User: The target is a TetR/AcrR family transcriptional regulator from Eubacteriales.

Target sequence: MARNKHPEETVEKILAVSAKLFMEKGYEHTTLQDIIDNLGGLTKGAIYHHFKGKEEILLAIADRMGEQTEAWMRTVRDDPGLTGAEKLQKMFRASLENSDQTDLFVLAPNMLKNPKLMSILLESMIGEVLPNYMEPVLREAVADGSIRTDYPEELGELLLLLSNVWLNPMIYPATPEKTRRRMELYDQMLRSMGLDLLDQELLNQWERFCRLSQERL

Starting minibinder: SVRRRRARVFEELYYFKRRGDREEAFEFAFRFVQELAKEYDDIDDEDDRRRIRQFIFILFFFPNLFFSFFS

Folding the sequences together gives this model.
Amino acid sequence: MARNKHPEETVEKILAVSAKLFMEKGYEHTTLQDIIDNLGGLTKGAIYHHFKGKEEILLAIADRMGEQTEAWMRTVRDDPGLTGAEKLQKMFRASLENSDQTDLFVLAPNMLKNPKLMSILLESMIGEVLPNYMEPVLREAVADGSIRTDYPEELGELLLLLSNVWLNPMIYPATPEKTRRRMELYDQMLRSMGLDLLDQELLNQWERFCRLSQERL
Amino acid sequence: SVRRRRARVFEELYYFKRRGDREEAFEFAFRFVQELAKEYDDIDDEDDRRRIRQFIFILFFFPNLFFSFFS
């Protein structure tokens, strides 16, 4: 049997074919043999080298989703063509694209009634997002002069809490009027610290999100 | 087990995307992450805990990316 010199390509092909078949036929109706038949010459043994069955393939597809999100965040963090302030803006903007997705977020659970879910989100923010992305980007922003602060680490903590907890109507509910006032204050605070992270398009997206959340509440 | 419950969530999401029901997919995803959260502290493997944190984080902060895997 020929040795595979590119195991990552074989895994990616298995996952791509499997995901397509799961979408077309449904997971329950997709067999391992269906996957083999669509892989163009890979054997059953080649699949079993990587996965014990379709359940492991499904979990690997889920893990690939997480890996692709982290890869995108690393690409932004490490982009030599962006200042630190531009990196922050790009990361914030990616969370608020497409207003029809915002409409569907009114279906989100009330986080005040789901404290464990909120705790897990905060654990991810504090333990992963802050040290891996916010802190390095803010240190770069100070070094390149795009943000001026003596407190880059503390500013990262504050920005993460304000944008994802205080301004998030799924976590800290408010009327549309109060949410607008919070956004205005946040923008004012950022400008008073010399931070021009919010552009008009981002503010418009936040306004739409806040308005739709109040219509639900 | 947690692995079996994670696999079940993805099979249900593929069912809804196959049917084209975005609203039902969002409702299921949000309901399911509440179920995952109840089991989170009982998971001993840190890699499994991290994967659950990622799943929940992506759903809430990158929903376009989350649902693109099912299109």

Reply: Every structure and binding outcome here is predicted, not measured.

User: What does E to R at binder position 23 do?

Reply: This candidate ranks lower than the start. Both side chains lie against target L107 from helix 2, so that contact doesn't explain the drop.

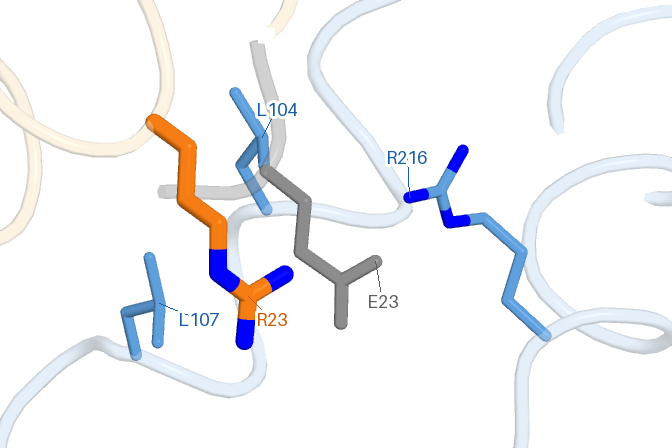
E to R at position 23 near target L104 and L107, overlaid on the new pose, with the old side chain gray, the new orange and target residues blue. In every panel, a dashed line is a polar contact in that particular model; the text goes by what most predictions agree on, which may be fewer bonds.

User: And L to F at position 65?

Reply: Predicted binding is improved. On helix 4, leucine touches target T69, while phenylalanine also reaches W72, suggesting useful aromatic packing. This becomes the best design so far.

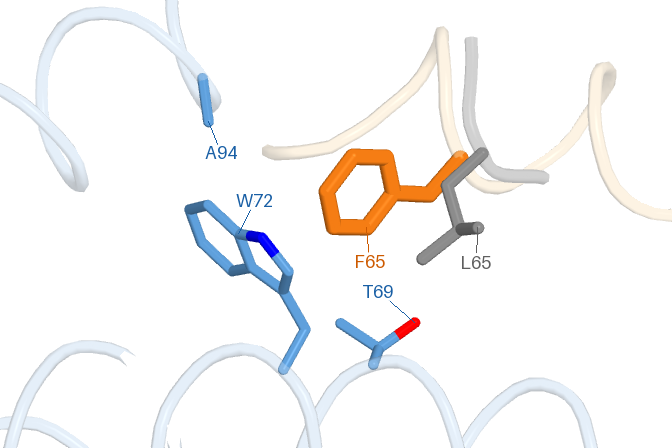
L to F at position 65, with target T69, W72 and A94.

User: What about N to D at position 64?

Reply: Predicted binding is essentially unchanged, so asparagine stays. A hydrogen bond to the backbone of target E97 gives way to bonds with N98 and Q101, and the binder shifts.

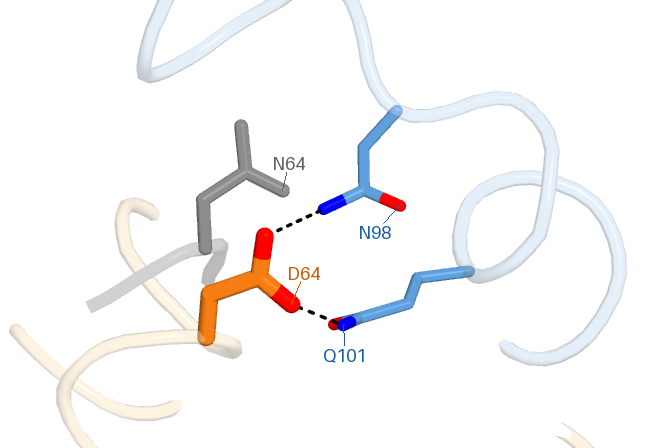
N to D at position 64, overlaid on the new pose near target N98 and Q101.

User: R to Y at position 18, with D to I at position 41?

Reply: Predicted affinity decreases sharply. Binder R18 normally hydrogen-bonds to the target backbone at M23 and E24, and binder D41 forms a salt bridge with target K116. With both replaced, the binder cannot be placed reliably, and either edit could be responsible.

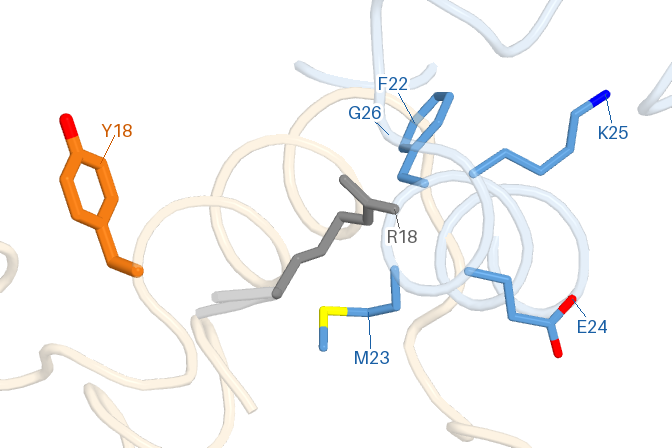
R to Y at position 18, overlaid on the earlier pose near target M23 and E24.

User: F to G at position 30, with F to L at position 60?

Reply: The pair is computed to be unfavorable. Binder F30 covers target F105, L107, A108 and P109, whereas glycine only grazes M111. Binder F60 reaches target residues including M111, L117 and L121, and leucine keeps only M111. Lost hydrophobic packing is the likely cost.

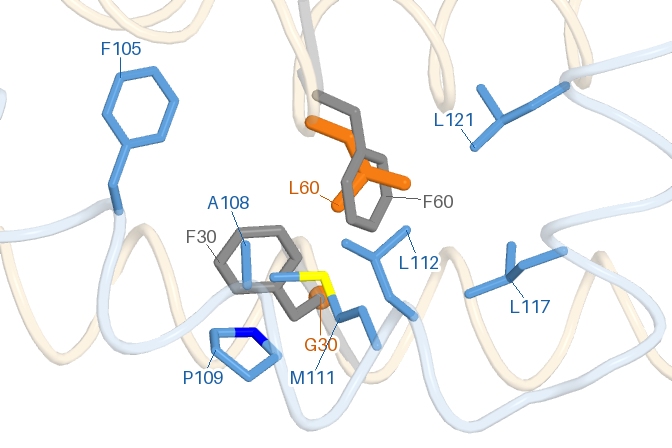
F to G at position 30 and F to L at position 60, with target F105, P109 and M111.

User: D to L at position 41?

Reply: Predicted binding is reduced. The salt bridge to target K116 disappears and leucine finds no lasting partner, suggesting that the negative charge matters.

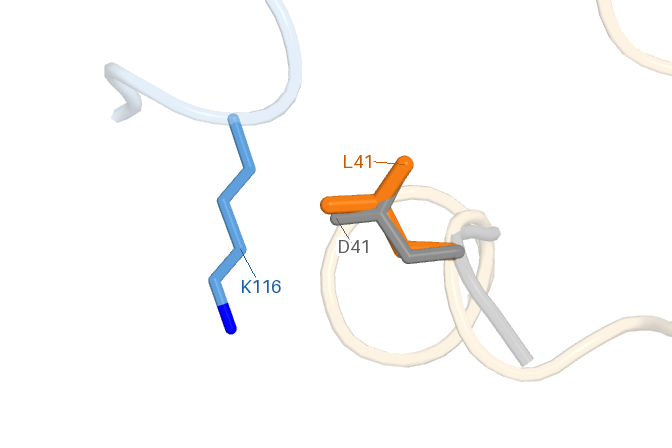
D to L at position 41, with target K116.

User: R to K at position 22?

Reply: It ranks about level with the best design so far and isn't kept. Both positive side chains merely brush target D100, Q101 and L104.

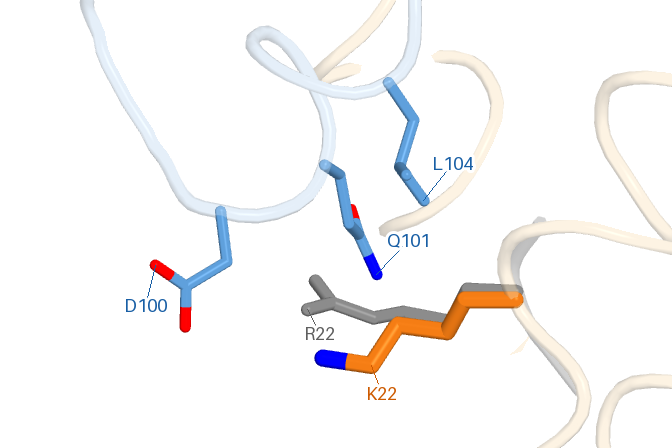
R to K at position 22, with target D100, Q101 and L104.

User: Y to M at position 40, plus R to K at position 51?

Reply: This candidate ranks far lower. Methionine keeps tyrosine's contact with target I120 but loses its hydrogen bond to E123. On helix 3, lysine fails to maintain arginine's salt bridges to target D63 and E67, despite sharing its charge. Either loss could contribute.

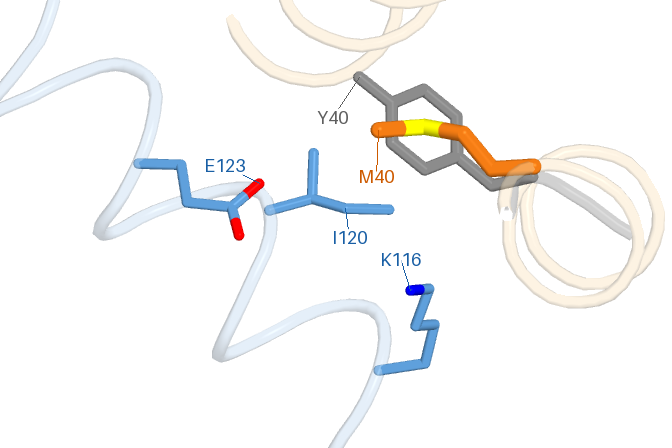
Y to M at position 40, with target K116, I120 and E123.

User: How about Y to F at position 14?

Reply: Predicted affinity stays about the same, and tyrosine remains. From helix 1, both rings rest on target F22, M23 and L58, with phenylalanine adding A19 and I61. The hydroxyl appears dispensable.

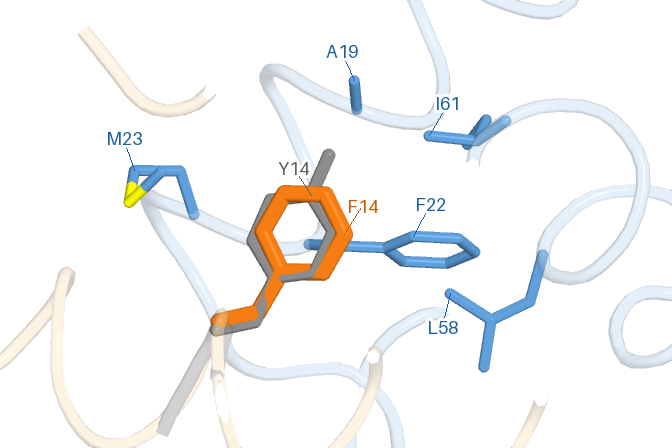
Y to F at position 14, with target F22, M23 and L58.

User: R to I at position 22, with Q to K at position 54?

Reply: Predicted affinity decreases. Isoleucine sits more closely against target Q101 and L104, and lysine replaces a hydrogen bond to target E70 with a salt bridge. These apparent gains don't explain the result, though helix 1 loses contacts with target E55, L59 and D63.

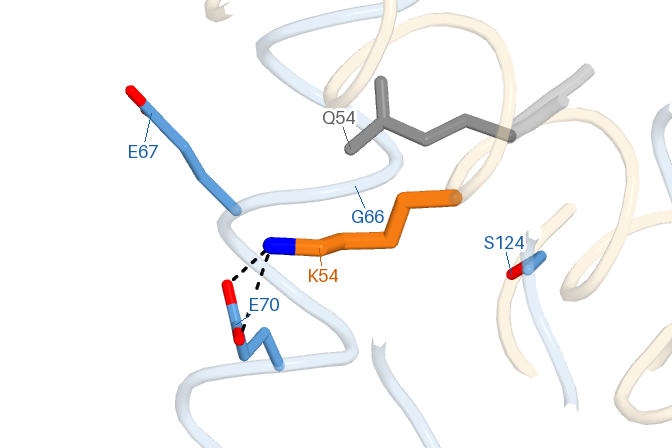
Q to K at position 54, with target G66, E67 and E70.

User: And R to D at position 22?

Reply: This edit is computed to be favorable and is carried forward. Where arginine only skims the surface, aspartate hydrogen-bonds to target Q101. A short acceptor may fit here better than long, positive arginine or lysine.

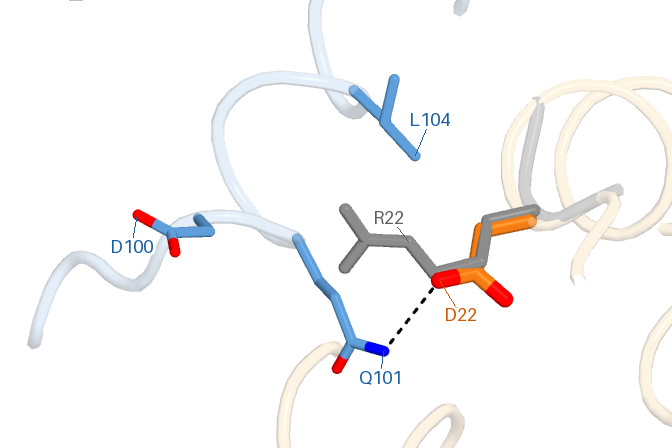
R to D at position 22, with target D100, Q101 and L104.

User: R to V at position 18, plus A to L at position 37?

Reply: Predicted binding is greatly reduced. Valine still touches target M23 but cannot make arginine's hydrogen bonds to the backbone there. Leucine, like alanine, meets target K116 and L117. Losing binder R18 is a plausible cause, though neither candidate replacing it isolates that edit.

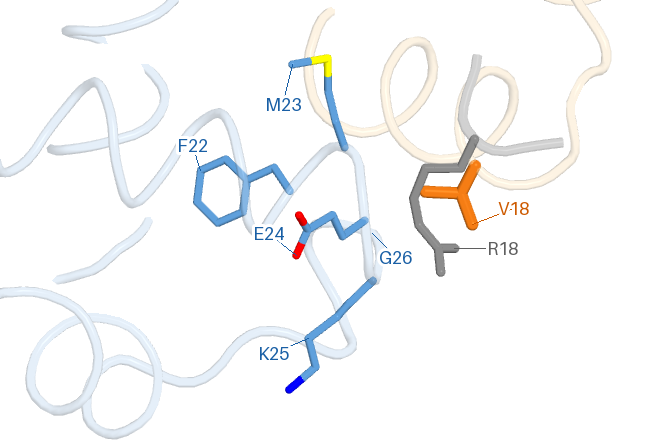
R to V at position 18, with target M23, E24 and K25.

User: I to R at position 58?

Reply: It ranks lower. Isoleucine on helix 3 nestles against target M65 and T69. Arginine keeps the M65 contact and hydrogen-bonds to its backbone and to Q68 and T69, which may not repay placing a charge on a partly nonpolar surface.

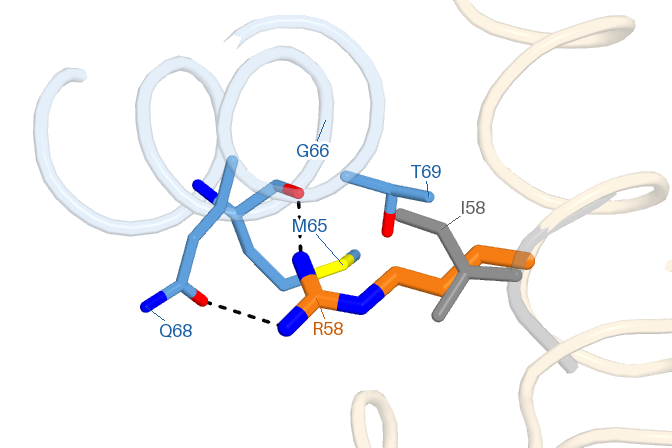
I to R at position 58, with target M65, Q68 and T69.

User: F to V at position 55?

Reply: The edit is computed to be strongly unfavorable. Valine retains the contact with target M65 and adds A62, but the binder shifts and helix 1 loses contacts with target L58, L59 and D63. The ring's bulk may hold the binder in position.

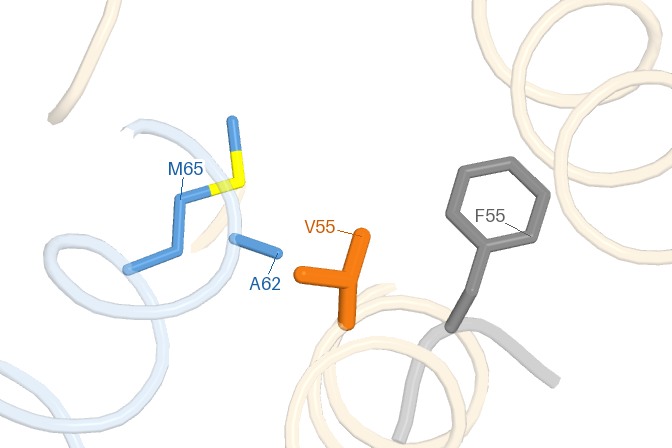
F to V at position 55, with target A62 and M65.

User: Q to E at position 54, with N to D at position 64?

Reply: Predicted affinity increases, and both edits are kept. Glutamate stays against target G66 but loses the hydrogen bond to E70. Aspartate keeps a hydrogen bond to target S99, loses the one to the E97 backbone and touches N98. These contacts don't clearly explain the gain. The edit at 64 is neutral alone, but in an earlier design, so neither can take sole credit.

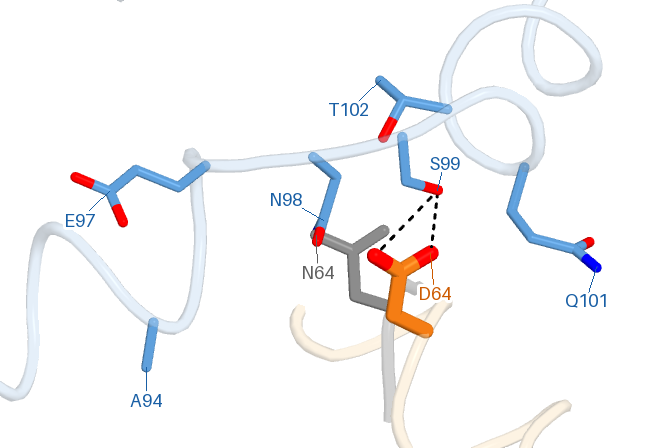
N to D at position 64, with target E97, N98 and S99.

User: R to I at position 6?

Reply: This candidate ranks higher and becomes the best design so far. Isoleucine gives up arginine's salt bridge to target D63 and only grazes A62. Binder R51 regains its own bridge to target D63, so the arginines may compete for that partner.

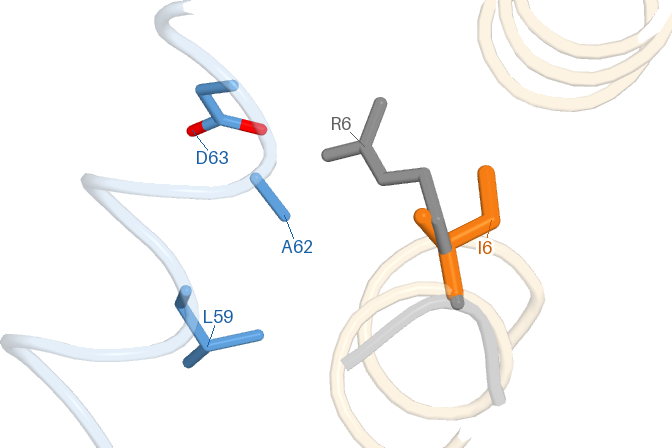
R to I at position 6, with target L59, A62 and D63.

User: Which design is best overall?

Reply: That last candidate, which ranks far higher than the start and has a confidently predicted interface. It carries R to I at position 6, R to D at 22, Q to E at 54, N to D at 64 and L to F at 65.

Its sequence: SVRRRIARVFEELYYFKRRGDDEEAFEFAFRFVQELAKEYDDIDDEDDRRRIREFIFILFFFPDFFFSFFS

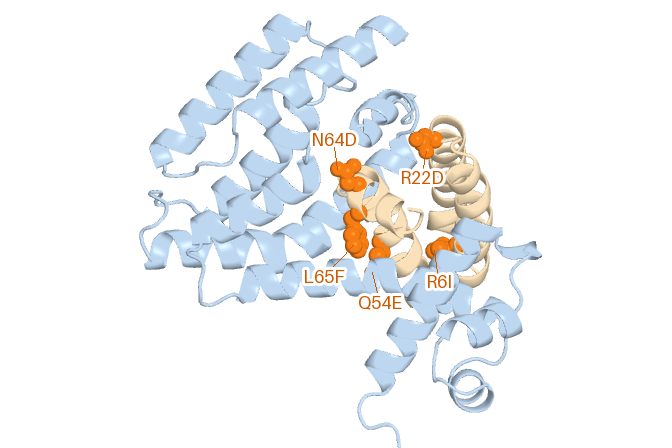
The final complex, with the target pale blue, the binder pale orange and side chains that differ from the start as orange spheres.

User: What does this target want from a binder?

Reply: The predictions favor a broad hydrophobic face: binder F30 and F60 over the target surface running from F105 to L121, and binder F55, I58 and F65 around target M65 and T69. Either tyrosine or phenylalanine serves at binder position 14.

Around that face, they favor matched polar partners: binder R18 for the target backbone at M23 and E24, Y40 for target E123, D41 for target K116 and R51 for target D63. Of these, only D41 is tested alone. They also favor aspartate at binder position 22, isoleucine over arginine at 6, and acidic residues at 54 and 64 together.

They disfavor shrinking the binder's phenylalanines at 55 or at 30 and 60 together, removing those polar partners, and putting arginine at 23 or 58.